We start with a nanobody modelled against a BON domain-containing protein from Acidimicrobiales.

The nanobody: QVQLVESGGGVVQAGGSLRLSCAASGSTSSIITMAWYRQAPGNVRRLVAAIRTGDGATNYEDSVRGRFTISRDNAENTVSLQMNSLKPEDTAIYYCNVAYWNPRRRYSDNSWGQGTQVTVSS

Its target: MRYEIHVDERIGASSSEWFDGMHITSGSEGTTIAGDVADQSALHGLLDRVRDFGLTVVSVTRVDPDPKERS

Predicted starting complex, target first:
């Protein structure tokens, strides 16, 4: 499943390793952290890392129309 | 539950250096990450550097890598930012940020300093 997390702050693309190698796009309105998330445990882990940086979460969006996890 | 006091800002000529300091007090044993952000007028806050208390891992914005160094003093719960080779584009209000476990919210939360102005003149 593909997720996009938008935060208020700008962070550099080199921060990707701190967010499970997710793709980081920064702009004038903040930062989008995006990528495929294997399961709910991985999603919670990613959000934990976001909070551990002190980032302000604006939105969490699943953008993939694929079926939900089958396991 | 964590209070922050920033110091070290000021006016400096391009090519100069400044060292920012941020002292944390309160429930400091819960600190997960200490960081510096900066904000120029009309822009959102941007991460400059961060240091993780658990393993000491650091993260730098690309434009400051090699010029700025973040460091932490465990004994005093102080995070510092050594800023060398300063450029006019480094002009901003610099904010200390600390991420910590907040038992009232039952997840990580953060505290921000009041900000310290850094102005780099040409």

Every structure and binding outcome here is computed, and none has been measured. Numbering runs sequentially along each chain, with no antibody scheme.

The binder's framework lies along a target loop, with Arg45 and Leu47 making backbone hydrogen bonds to target Arg10. CDR2 faces the target helix carrying Ser14 and Trp18, while CDR1 and CDR3 gather around target Arg51 to Gly54.

Our first mutant is Asn59Gln+Trp101Tyr. In CDR2, Asn59 hydrogen-bonds to target Ser15 and touches target Trp18; in CDR3, Trp101 has no steady partner. Predicted binding rises. Gln59 bonds to target Ser14 instead, while Tyr101 still makes no lasting contact. Glutamine's reach may help, but we cannot separate the substitutions. Both carry forward into the running best.

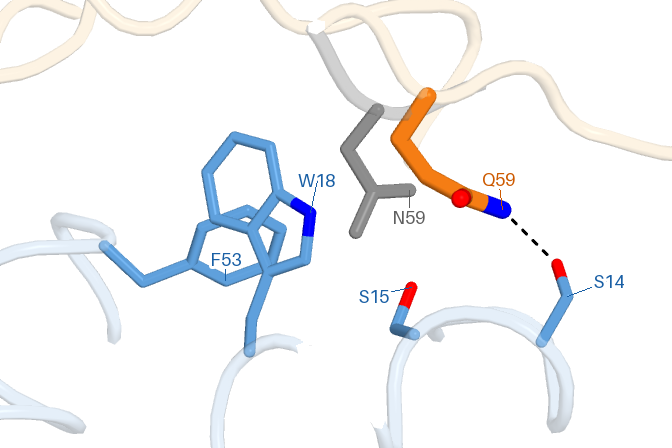
Asn59Gln beside target Ser14, Ser15 and Trp18, with the old side chain gray, the new orange and target residues blue. Throughout, dashed lines are the polar contacts of just the one model drawn; only those that persist from model to model count as bonds in the text.

Now take Ser108Tyr, in CDR3. The serine hydrogen-bonds to target Asp52 and rests against target Arg51. Given this substitution, the binder will likely bind far worse. No reliable pose emerges, perhaps because a ring cannot fit in serine's space.

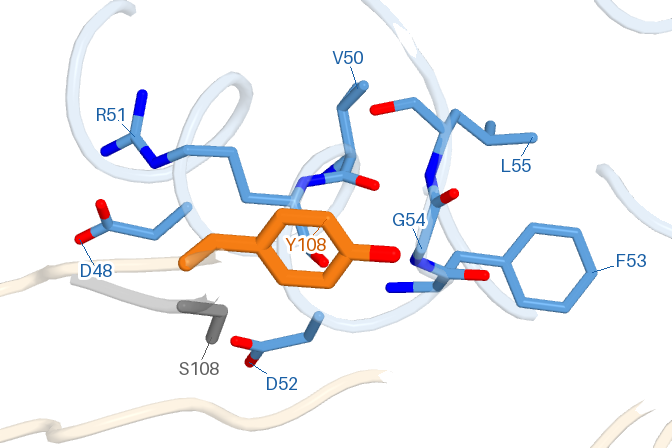
Ser108Tyr laid onto the earlier pose, near target Arg51 and Asp52.

Ala99Ile+Asn110Ser changes two CDR3 residues: Ala99 touches target Asp52, and Asn110 bonds to the backbone of target Gly54. The predicted binding outlook is strongly negative. The pose becomes uncertain, and either crowding by isoleucine or serine's shorter reach could be responsible.

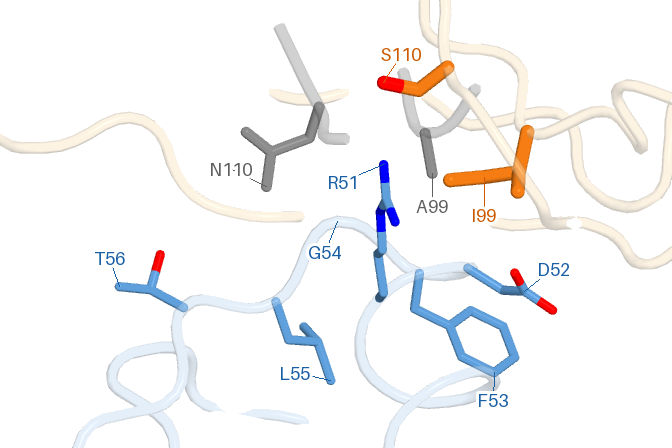
Ala99Ile+Asn110Ser near target Asp52 and Gly54.

Ser108Asn puts an amide where the hydroxyl meets target Asp52. Against the running best, this mutant is predicted to recognize the target more poorly. Its placement is unresolved, but polarity alone seems insufficient to replace serine.

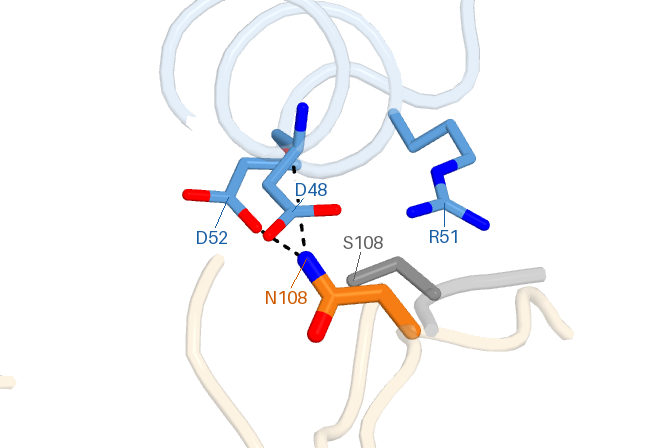
Ser108Asn beside target Arg51 and Asp52.

Next comes Tyr107Glu+Ser108Trp, in CDR3. Both original residues lean on target Arg51, and the serine also bonds to target Asp52. So, mutant versus running best: the mutant is expected to bind far more weakly. There is no dependable pose. Tryptophan's bulk is a plausible cause, though glutamate may contribute.

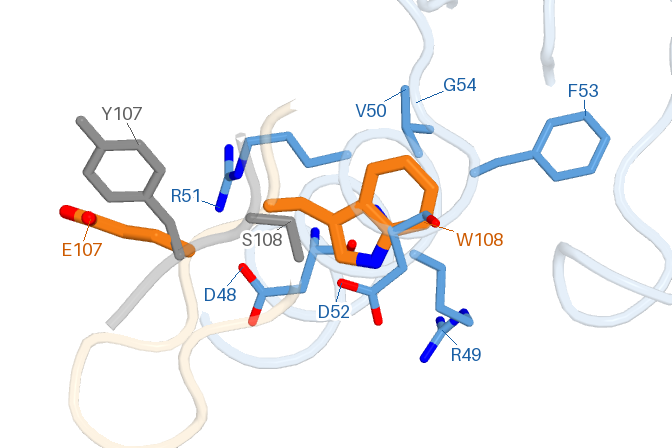
Tyr107Glu+Ser108Trp laid onto the earlier pose, around target Arg51 and Asp52.

Tyr107Asp replaces the ring lying against target Arg51 with a short acid. Modelled binding drops. We get no trustworthy contacts, but an opposite charge apparently cannot make up for losing a long side chain's packing.

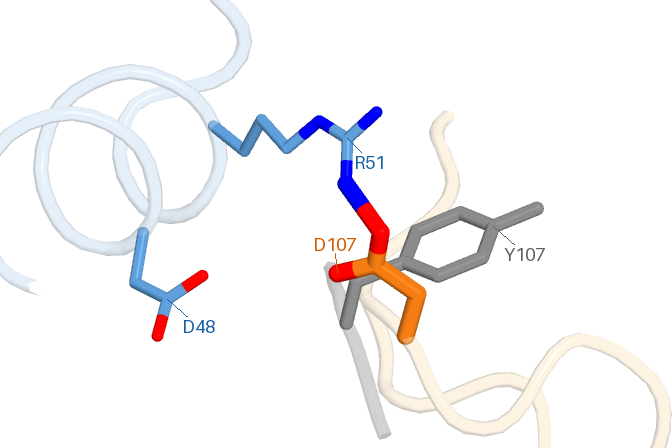
Tyr107Asp near target Asp48 and Arg51.

With Ala99His, a ring replaces the methyl group touching target Asp52. Given histidine, the binder will likely bind much worse. It finds no convincing position, which suggests there is little spare room here.

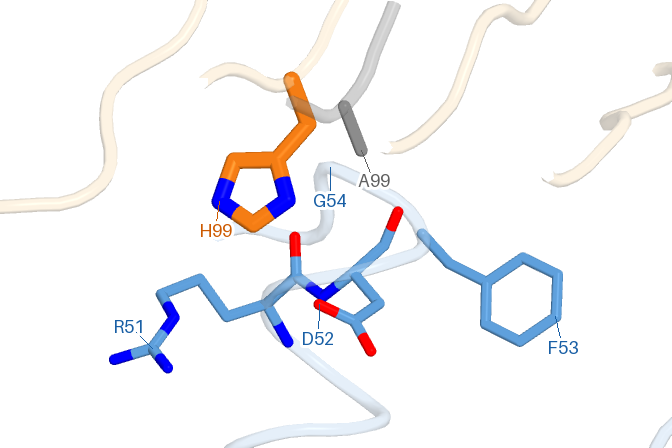
Ala99His beside target Asp52 and Phe53.

Consider Ile32Ser+Tyr107Arg. Ile32, in CDR1, rests on target Asp52, and Tyr107 on target Arg51. The outlook for binding is likely negative. Ser32 only grazes target Asp52, and neighboring binder Thr33 loses its bond to that residue's backbone. Arg107 still lies against target Arg51. A loosened CDR1 could explain this, although the pair alone cannot tell us.

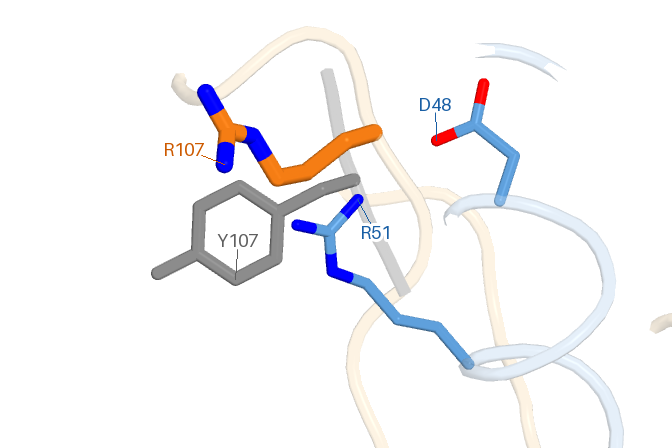
The Tyr107Arg substitution near target Asp48 and Arg51.

Over in CDR2 we have Ala57Lys, where alanine just brushes target Trp18. In this mutant, predicted recognition is far better. Lys57 forms a salt bridge with target Glu17 and lies against target Trp18. Binder Gln59 and Asn110 gain hydrogen bonds to target Trp18 and Thr56, respectively. Lysine seems to suit this helix twice over, with a hydrocarbon stem for the ring and a charged tip for the acid. It joins the running best.

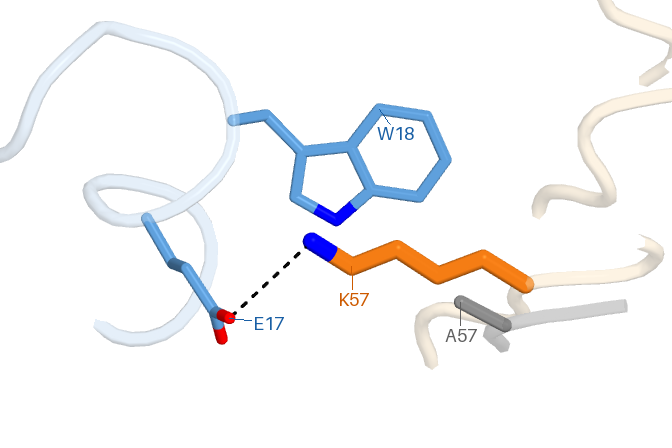
Ala57Lys beside target Glu17 and Trp18.

Ile32Lys brings the same side chain to where isoleucine touches target Asp52. Versus the running best, the mutant is computed to bind much more weakly. Yet Lys32 keeps the contact and adds a salt bridge to that aspartate, while binder Asn110 loses its bond to target Thr56. These contacts hardly explain so large a drop. Stripping water from the charges may cost more than the bridge repays.

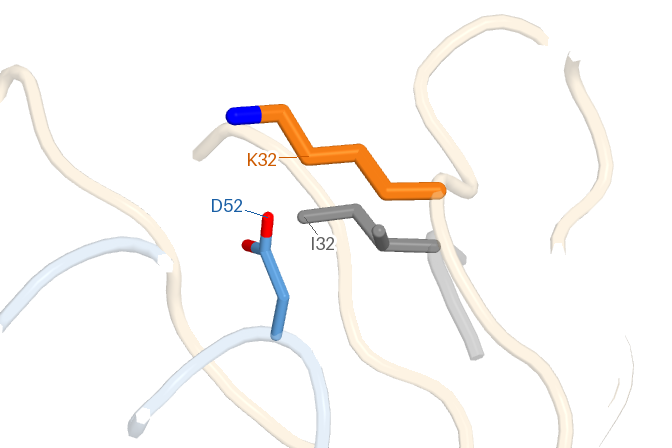
Ile32Lys beside target Asp52.

Arg52Tyr changes the binder's CDR2 arginine, which lies on target Trp18. Predicted binding falls. Tyrosine touches the same ring, so the contacts offer no explanation, though a positive charge may be the better partner for an aromatic face.

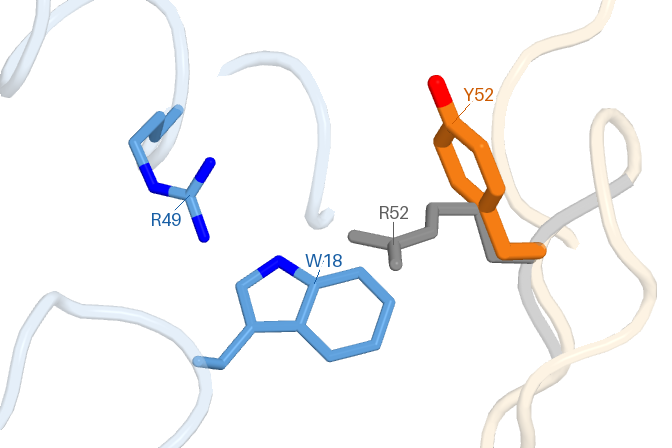
Arg52Tyr near target Trp18 and Arg49.

Asn97Asp sits at the base of CDR3, where asparagine lightly touches target Phe53 and Gly54. With aspartate, the binder is expected to bind far worse. The complex cannot be placed with confidence. As the shapes are similar, the added charge or the lost hydrogen-bond donor is the likely cause.

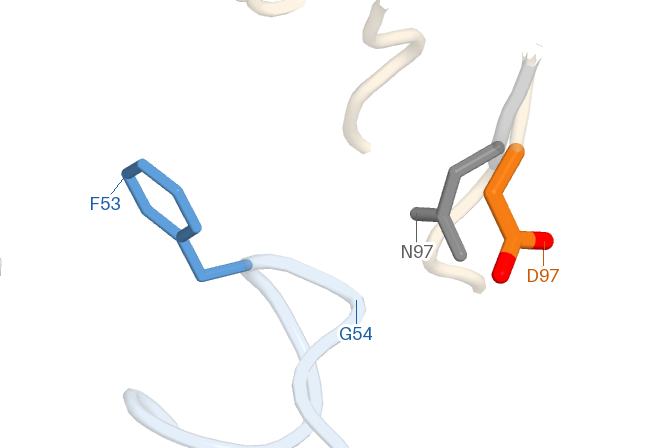
Asn97Asp laid onto the earlier pose, beside target Phe53 and Gly54.

Ile32Arg+Ala99Lys makes two nonpolar residues touching target Asp52 positive. The computed binding outlook is sharply negative. No clear pose results; either long, charged chain might crowd this patch.

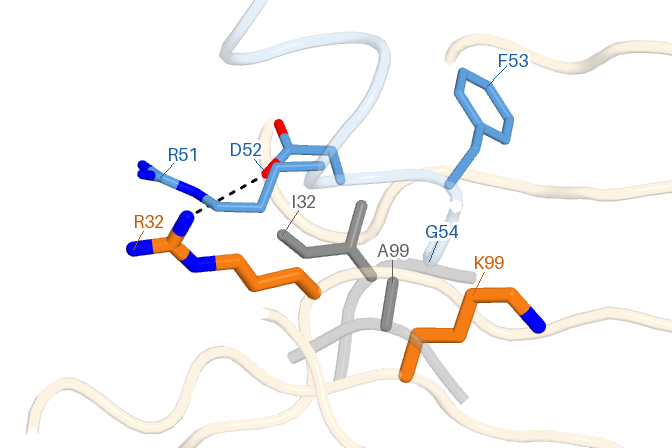
Ile32Arg+Ala99Lys around target Asp52 and Phe53.

Arg52Glu reverses the charge resting on target Trp18. Modelled recognition is much poorer. Glu52 leaves that ring for a salt bridge with target Arg49, while binder Lys57 loses both target Glu17 and Trp18. The new bridge appears to come at the expense of CDR2's hold on the helix.

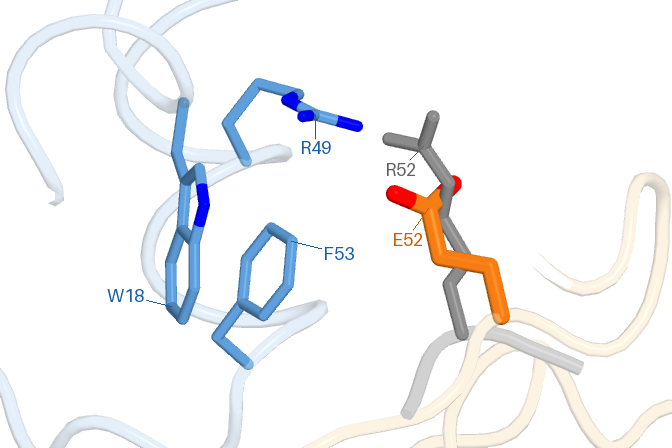
Arg52Glu among target Trp18, Arg49 and Phe53.

Ile32Asn swaps the hydrocarbon against target Asp52 for a neutral amide of similar size. Compared with the running best, it is predicted to bind far more weakly. Its pose is unreliable, but alongside the other mutants here, it suggests a need for nonpolar packing.

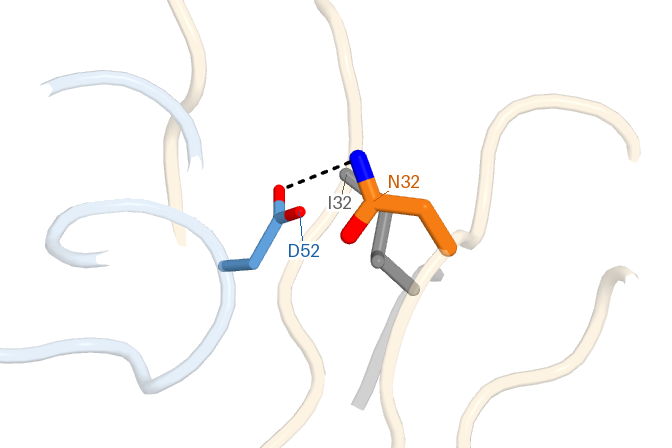
Ile32Asn beside target Asp52.

Now Tyr107Arg comes alone, replacing the ring against target Arg51. Predicted binding rises, and this becomes the running best. Arg107 lies against that arginine despite their like charges, and binder Ser108 adds packing with target Asp52. Arginines can stack their flat ends, which may be happening here. This also points to Ile32Ser as the liability in the earlier pair, though the background has since changed.

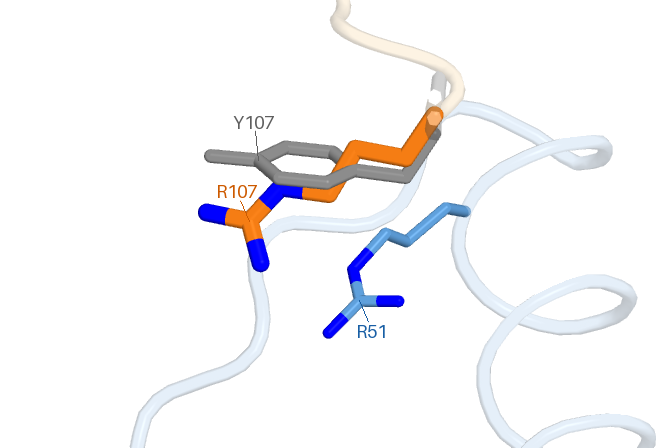
Tyr107Arg beside target Arg51.

Ser108Phe replaces the serine nestled against target Arg51 and bonded to target Asp52. Given phenylalanine, the binder will likely bind far worse. No credible pose appears. The hydroxyl is gone, and the ring probably does not fit.

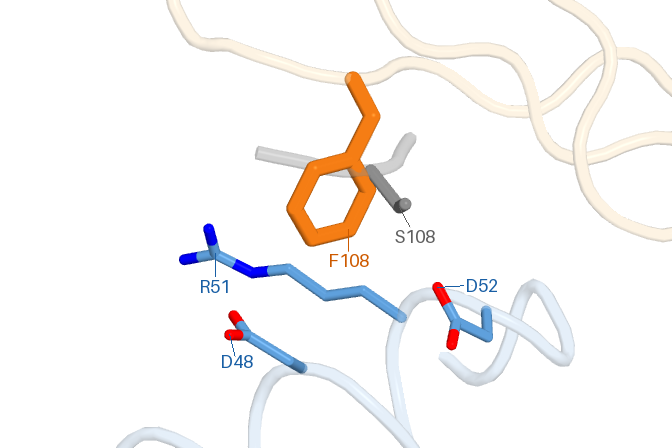
Ser108Phe near target Arg51 and Asp52.

The overall best, then, is Ala57Lys+Asn59Gln+Trp101Tyr+Tyr107Arg, with a confidently modelled interface and far better predicted binding than the start.

Its sequence: QVQLVESGGGVVQAGGSLRLSCAASGSTSSIITMAWYRQAPGNVRRLVAAIRTGDGKTQYEDSVRGRFTISRDNAENTVSLQMNSLKPEDTAIYYCNVAYYNPRRRRSDNSWGQGTQVTVSS

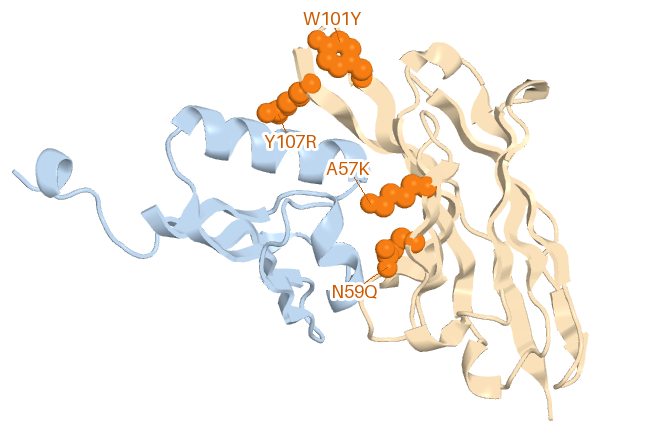
The whole final complex, with the target pale blue, the binder pale orange and the substituted side chains as orange spheres.

So what does this target want? The predictions favor a framework that keeps its backbone pairing with target Arg10, and a CDR2 gathered around target Trp18. That means arginine at binder position 52 and lysine at 57, which also reaches target Glu17. Glutamine fits at 59, although it is tested only together with Trp101Tyr.

Around target Arg51 to Gly54, they favor close fit: the binder's nonpolar Ile32, small Ala99, small hydrogen-bonding Ser108 and long Arg107, with neutral Asn97 and Asn110 bonding to the target's backbone. They argue against bulk at binder positions 99 and 108, polar residues at 32, and acids at 52, 97 and 107. On this target, a nearby opposite charge is by itself a poor guide to predicted binding.